Reading a binder interface on a ubiquitin-conjugating enzyme, one variant at a time

The target is Ubiquitin-conjugating enzyme E2-17 kDa, a protein that carries activated ubiquitin on its way to substrates. The site used here poses a mixed chemical problem. The target's first helix offers greasy Met10 and Phe13 beside positively charged Arg6, Arg7 and Lys14. Next to it, strands present Val39 and Phe41, with Asp50 and Lys54 close by, and a loop running from Pro28 to Ile33 adds polar Asn31 and Asn32 and the negative charge of Asp30. A binder has to fill the greasy patches while answering the charges around them.

Target sequence: MSTPARRRLMRDFKRLQEDPPTGVSGAPTDNNIMIWNAVIFGPHDTPFEDGTFKLTIEFTEEYPNKPPTVRFVSKVFHPNVYADGGICLDILQNRWSPTYDVSAILTSIQSLLSDPNPNSPANSTAAQLYKENRREYEKRVKACVEQSFID

The binder is a 64-residue miniprotein with two helices and a loop-like tail. Every structure and every effect below is computed, not measured, and real binding may differ.

Starting binder: ELDGMSLEELFDLEVELLRGSRGMDREEVERRMREIHRAMLEAVARLIRDGNPGFWGDEDEAAQ

Predicted complex (target, then binder):
Amino acid sequence: MSTPARRRLMRDFKRLQEDPPTGVSGAPTDNNIMIWNAVIFGPHDTPFEDGTFKLTIEFTEEYPNKPPTVRFVSKVFHPNVYADGGICLDILQNRWSPTYDVSAILTSIQSLLSDPNPNSPANSTAAQLYKENRREYEKRVKACVEQSFID
Amino acid sequence: ELDGMSLEELFDLEVELLRGSRGMDREEVERRMREIHRAMLEAVARLIRDGNPGFWGDEDEAAQ
Repeated sequence: MSTPARRRLMRDFKRLQEDPPTGVSGAPTDNNIMIWNAVIFGPHDTPFEDGTFKLTIEFTEEYPNKPPTVRFVSKVFHPNVYADGGICLDILQNRWSPTYDVSAILTSIQSLLSDPNPNSPANSTAAQLYKENRREYEKRVKACVEQSFID
Repeated sequence: ELDGMSLEELFDLEVELLRGSRGMDREEVERRMREIHRAMLEAVARLIRDGNPGFWGDEDEAAQ
């Protein structure tokens, strides 16, 4: 049965393929349009540069009225990314709007890699290193980048 | 050549293209990305046409 959420996801998918943002991509799984695989290419001029970071996105029938659940599958060392891959980002929580689509979600996460939010620490070690020892922070991030090439 | 590949296979192919794109001509990368994206749209169309209940849902909402 085609539902409003599933029809919206088809529109999001079509836009994502026809007008792709630089350095992000996503597609549904073969078995469920409500579960997507995605990838974010690490932004230029950041420690994440050239990394290929995989994510999953899980939607419910309340999409787009409620945000999806987005999780990194790749290991990411970042102040706003939990150890289990969960993401602390306002548009996925209290600042969600039904006008955001999958393209907007992925580009917002890509921007978060460049600009950590100090008000939402999900990884206290990463947040502390980001503030107090930027060299060690970047070393840890680059280890994640290297791992992303083989995941 | 891309025709018939699954969404998972096409996604993996795109990831590999991104991984290898740094030394490639930009226009060629963009051309290959467009080819992959076209194939993804066709793969979804096939999944919907073939009536995969897990992917899209039941067929009873089709017009006529």

The first variant carries L7I, F55Q and G57D. In the starting binder, Leu7 on helix 1 rests on target Pro28 and Asp30, Phe55 in the tail covers Pro28 and the loop from Asp30 to Ile33, and Gly57 only grazes Arg6. The variant is predicted to be destabilizing for binding, so the starting binder remains the best design so far. Gln55 now turns to target Arg6, Asp57 reaches Ser2, Arg6 and Arg7, and the whole pose shifts. A likely reason is that polar Gln55 cannot replace the greasy ring over Pro28 and Ile33.

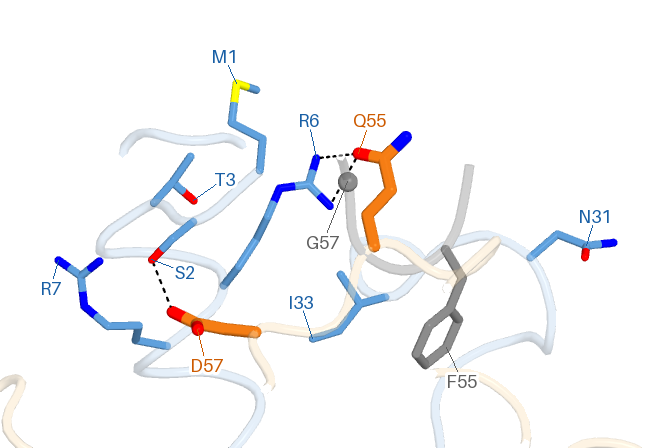
Close-up of F55Q and G57D near target Arg6, Asn31 and Ile33, with the old side chains gray, the new ones orange and the target's residues blue. Only one of the repeated predictions is pictured each time, with dashes for its possible hydrogen bonds; the text follows the consensus of the predictions, so the two can differ.

The next variant combines E8N, M40Y and W56F. Glu8 on helix 1 sits close to target Asp30, a like charge; Met40 on helix 2 touches Ala27; Trp56 in the tail covers Ser2, Arg6, Met10 and Ile33. In comparison to the best design so far, the binder carrying these edits shows a predicted gain in affinity for the target, and all three are carried forward. The Asn8 side chain now hydrogen-bonds to Asp30, and Tyr40 spans Phe13, Gln17 and Ala27, while Phe56 makes only light contact with Ser2 and Arg6. Relief of the charge clash at Asp30 may help, but the three edits are not separated.

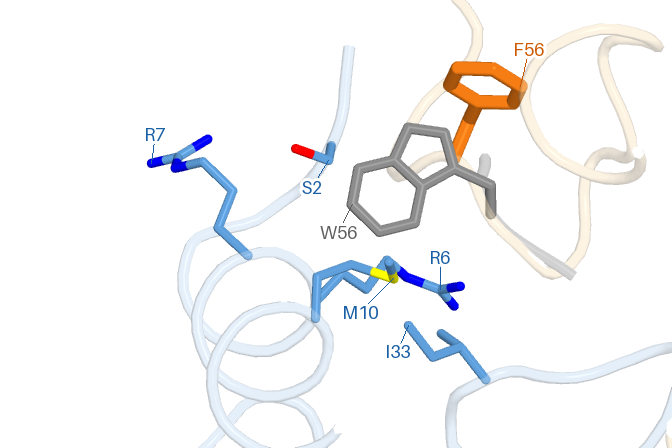
Close-up of W56F beside target Ser2, Arg6, Met10 and Ile33.

A62D and A63F change the end of the tail, where neither alanine has a steady target contact. Scoring this variant suggests poorer predicted binding to the target, and the best design so far stands. Asp62 still touches nothing steadily, while Phe63 lands on target Met10. The contacts do not explain the loss.

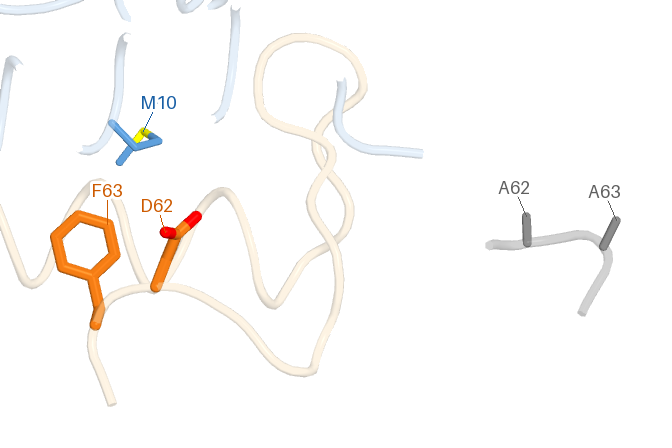
Close-up of A62D and A63F near target Met10, with the old binder laid onto the new pose.

H37R and E59D come together in the following variant. His37 on helix 2 lies against target Gln17 and Pro20; Glu59 in the tail has no steady contact. The pair is predicted to be roughly neutral for binding and is not carried forward. Arg37 keeps the same two neighbors and Asp59 remains free of the target, which fits the small effect.

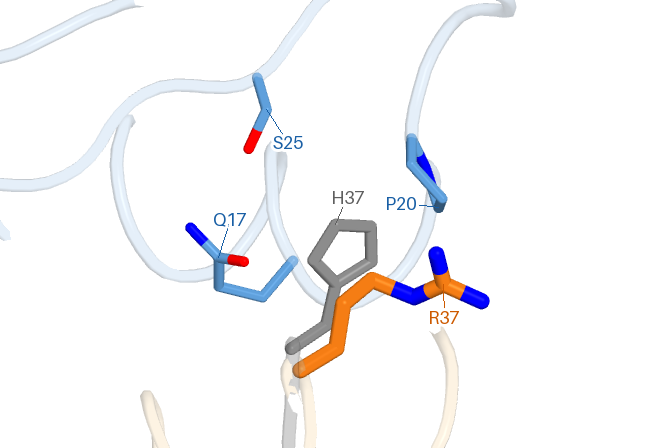
Close-up of H37R with target Gln17, Pro20 and Ser25.

Another variant joins E59D to A62D and A63F, three tail positions without steady target contacts. Compared with the best design so far, the binder carrying them shows a predicted loss of affinity for the target, so none is kept. Here Asp62 meets target Arg11 and Lys14, and Phe63 covers Met10 and Phe13. Elsewhere, though, Leu18 leaves Val39, Arg19 leaves Phe149 and Arg22 leaves Asp50. The new tail contacts perhaps do not repay those losses on helix 1 and just after it.

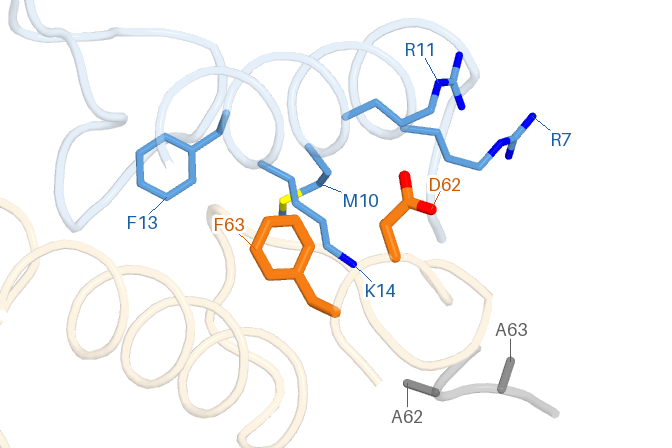
Close-up of A62D and A63F with target Met10, Arg11, Phe13 and Lys14, with the old binder laid onto the new pose.

L7D and V44H alter one residue on each helix. Leu7 rests on target Pro28, Thr29 and Asp30, and Val44 fits against Met10 and Phe13. Scoring L7D with V44H suggests much poorer predicted binding to the target, and the best design so far is unchanged. Asp7 loses its packing and places a negative charge near Asp30, while His44 keeps Phe13 but not Met10. Putting charged or polar groups where greasy ones sat probably costs binding, though the shares of the two edits are unknown.

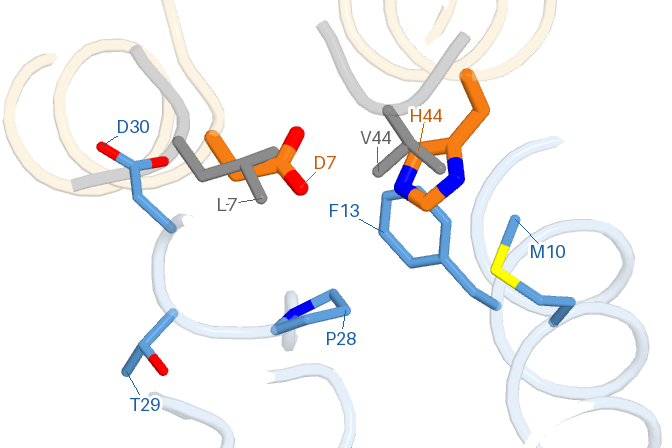
Close-up of L7D and V44H with target Met10, Phe13, Pro28, Thr29 and Asp30.

E14Q, V15A and E61Q make up the next variant. Glu14 hydrogen-bonds to target Ser25, Val15 packs against Val39 and Lys54, and Glu61 grazes Met1. The variant is predicted to be strongly destabilizing for binding, and its edits are dropped. Gln14 keeps the bond to Ser25, but Ala15 only skims Val39 and Phe41, and Gln61 has no steady contact. The smaller side chain at position 15 likely leaves the strand surface poorly filled.

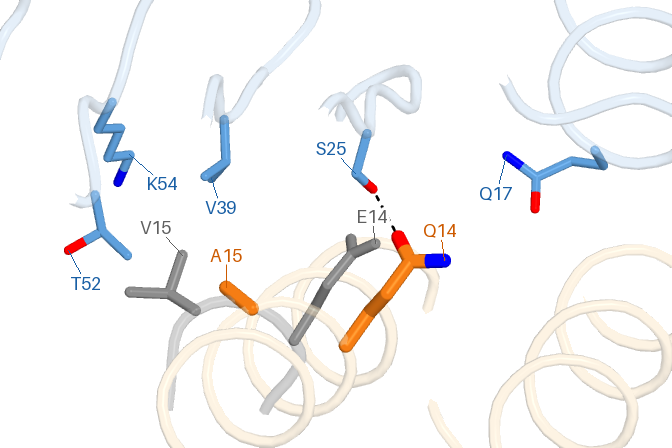
Close-up of V15A and E14Q near target Ser25, Val39 and Lys54.

N8T and Y40N revisit two positions already changed. Asn8 hydrogen-bonds to target Asp30, and Tyr40 covers Phe13, Gln17 and Ala27. Against the best design so far, the binder carrying N8T and Y40N shows almost no predicted change in affinity for the target, and the edits are not adopted. Thr8 still bonds to Asp30, and Asn40 keeps Phe13 while bonding to Gln17. Retained polar contacts may account for the tolerance.

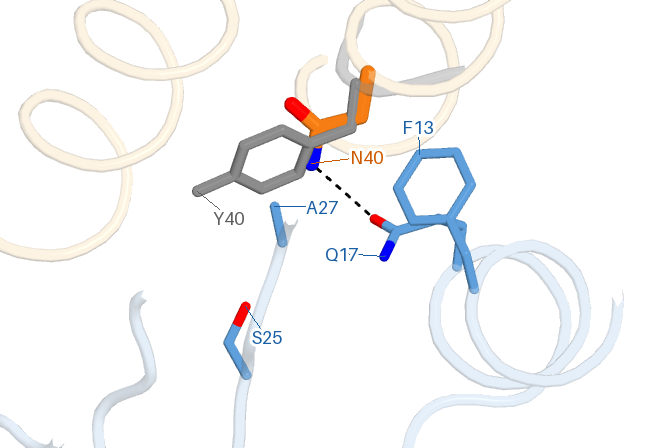
Close-up of Y40N with target Phe13, Gln17 and Ala27.

G54D and E61N both fall in the tail. The backbone of Gly54 hydrogen-bonds to target Arg6, and Glu61 grazes Met1. Scoring G54D with E61N suggests much poorer predicted binding to the target, leaving the best design so far in place. Asp54 merely brushes Asn31 and Asn32, and Asn61 makes no steady contact. Loss of the bond to Arg6 is a possible cause.

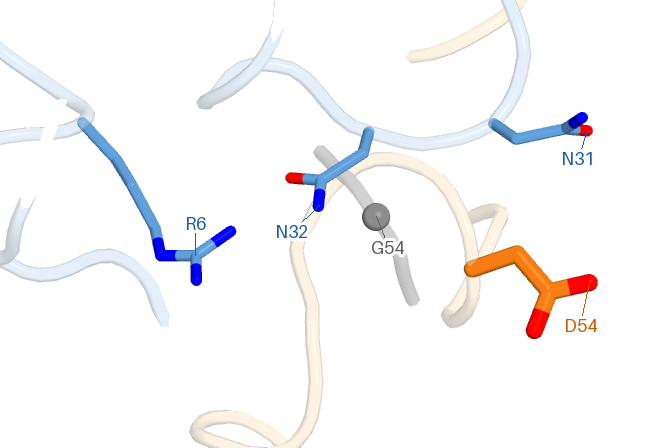
Close-up of G54D with target Arg6, Asn31 and Asn32.

G54E and G57N place two larger side chains in the same tail. Gly54 again starts with its backbone bond to target Arg6, and Gly57 touches nothing steadily. The variant is predicted to be about neutral for binding and is not carried forward. Glu54 forms a salt bridge with Arg6 and lies along Asn31 and Asn32; Asn57 stays free. The opposite charges probably make up for the lost backbone bond.

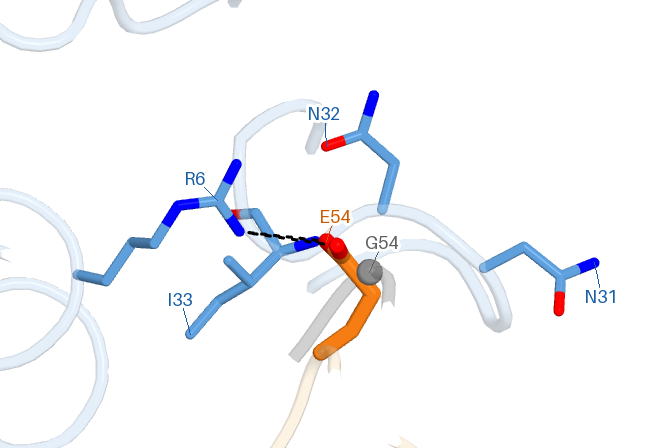
Close-up of G54E with target Arg6, Asn31, Asn32 and Ile33.

S21A, H37R and G54E are combined next. Ser21, in the loop after helix 1, grazes target Phe41; His37 lies on Gln17 and Pro20; Gly54 bonds to Arg6 through its backbone. In comparison to the best design so far, this binder shows a predicted loss of affinity for the target, and the edits are set aside. Glu54 again pairs with Arg6 and Arg37 bonds to the backbone of Gln17, but Val15 leaves Lys54 and Leu18 leaves Val39. That weaker helix 1 packing may outweigh the new polar contacts.

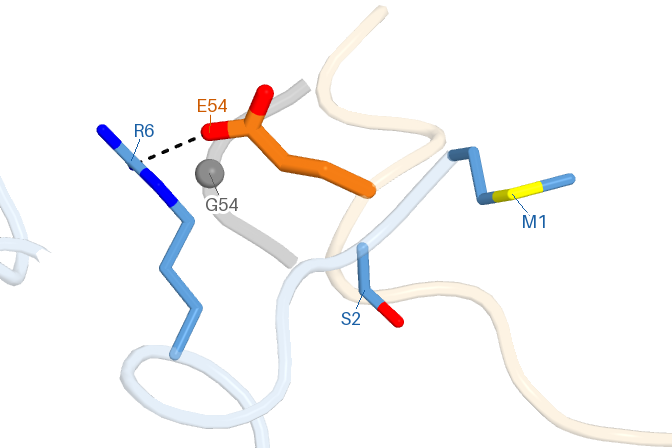
Close-up of G54E near target Met1, Ser2 and Arg6, with the old binder laid onto the new pose.

G4H and H37R form another pair. Gly4, near the binder's start, has no steady target contact, and His37 rests on Gln17 and Pro20. Scoring the pair suggests poorer predicted binding to the target, so the best design so far holds. His4 also touches nothing, and Arg37 keeps only Gln17. Val15 and Leu18 again lose contacts with Lys54 and Val39, but why these edits would cause that is unclear.

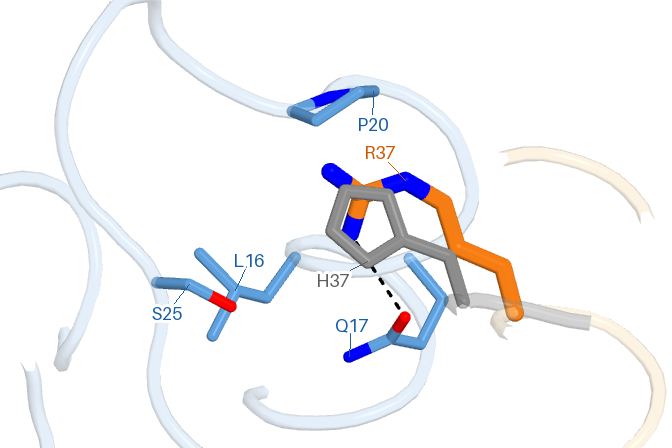
Close-up of H37R with target Gln17, Pro20 and Ser25.

L41A and F56M trim two greasy residues. Leu41 on helix 2 covers target Phe13, Lys14 and Gln17, whereas Phe56 lightly touches Ser2 and Arg6. The variant is predicted to be destabilizing for binding and is not kept. Ala41 has no steady contact left, and Met56 makes only light ones. The lost bulk at position 41 is a likely contributor.

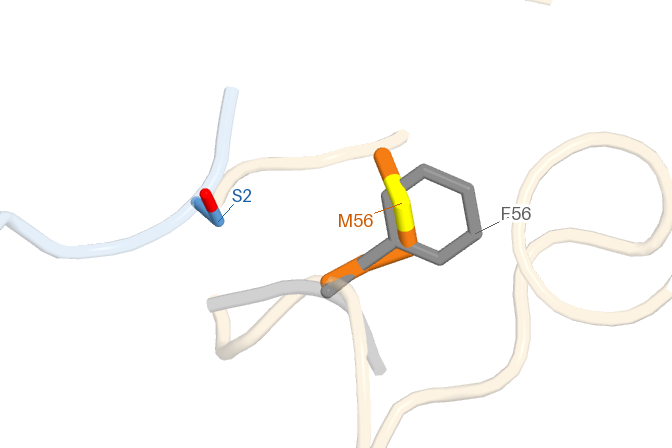
Close-up of F56M beside target Ser2.

F11T and F55Y change two aromatic positions. Phe11 on helix 1 covers target Asn37, Ala38, Val39 and Lys54; Phe55 covers Pro28, Asn32 and Ile33. Relative to the best design so far, the binder carrying them shows a predicted loss of affinity for the target, and neither is retained. Thr11 only grazes Asn37, while Tyr55 keeps Pro28 and Ile33 and bonds to the backbone of Thr29. Since Tyr55 preserves much of its contact, the shrunken residue 11 is the likelier problem.

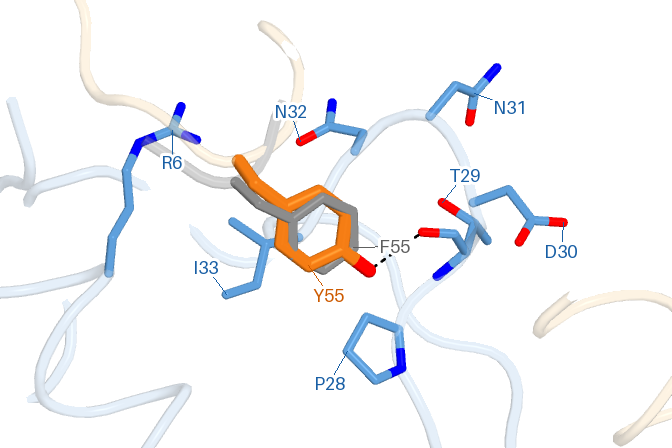
Close-up of F55Y with target Pro28, Thr29, Asn32 and Ile33.

E14A and E59D follow. Glu14 hydrogen-bonds to target Ser25, and Glu59 has no steady contact. Scoring E14A with E59D suggests better predicted binding to the target, and both are carried forward. Ala14 just skims Ser25, whose contacts pass to His37 and Tyr40 on helix 2, each now hydrogen-bonded to it. Removing the larger charged side chain may open room for them, although the two edits were not tested apart.

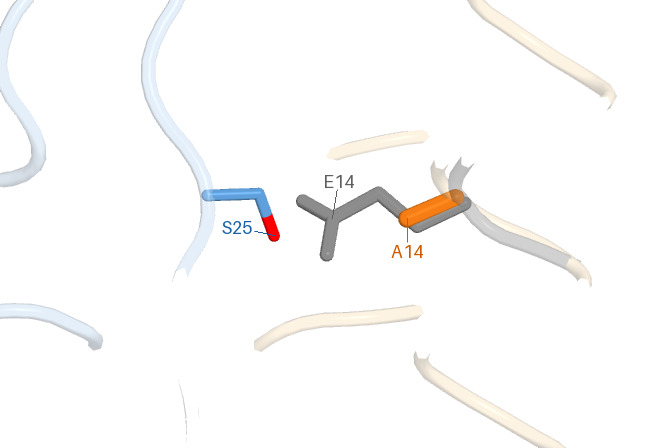
Close-up of E14A beside target Ser25.

N8S, R22L and G54W are made together. Asn8 hydrogen-bonds to target Asp30, Arg22 after helix 1 lies against Asp50 and Phe149, and Gly54 grazes Arg6, Asn31 and Ile33. The variant is predicted to be strongly destabilizing for binding, and none of its edits is kept. Trp54 gains broad contact from Pro28 to Ile33, and Ser8 still bonds to Asp30, but Leu22 touches nothing steadily. Losing a positive charge near Asp50 may be part of the cost.

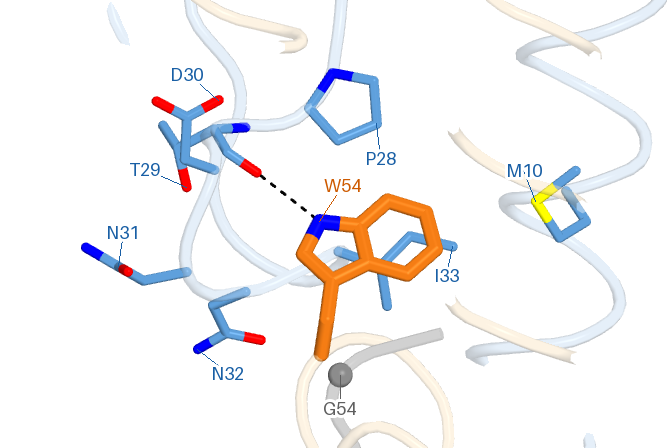
Close-up of G54W with target Pro28, Asp30, Asn31, Asn32 and Ile33.

The overall best design is therefore the one carrying E8N, E14A, M40Y, W56F and E59D, predicted to bind better than the starting binder.

Final binder: ELDGMSLNELFDLAVELLRGSRGMDREEVERRMREIHRAYLEAVARLIRDGNPGFFGDDDEAAQ

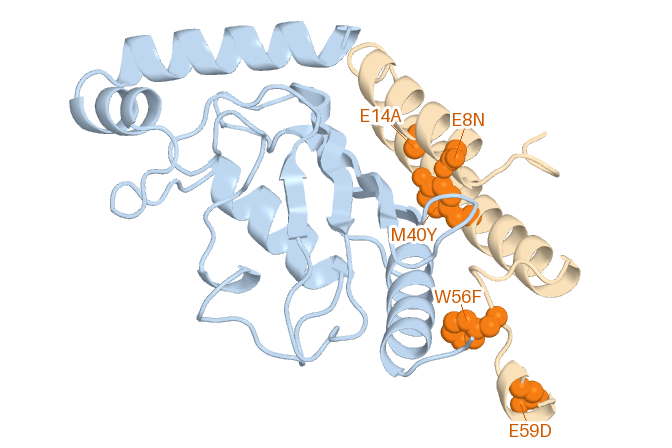
The whole final complex, target pale blue and binder pale orange, with the side chains that differ from the start as orange spheres.

Taken together, the predictions favor a binder that keeps greasy side chains on both helices. On helix 1, Leu7 serves Pro28 and Asp30, while Phe11, Val15 and Leu18 serve the strand around Val39. On helix 2, Leu41 and Val44 serve Met10 and Phe13. Every variant that shrinks or polarizes one of these, among those tried, fares worse, though always alongside other edits. Near Asp30, position 8 appears to suit a neutral, hydrogen-bonding residue such as Asn or Thr better than Glu. Position 40 accepts Tyr or Asn, and position 14 seems better small, leaving Ser25 to helix 2. In the tail, an aromatic residue at 55 looks useful over Pro28 and Ile33, and at 54 Gly or Glu looks safer than Asp or Trp beside Arg6. Arg22 is worth keeping near Asp50, on the evidence of one mixed variant. What to avoid is negative charge facing Asp30, gaps over the greasy patches, and new tail contacts bought at the expense of helix 1.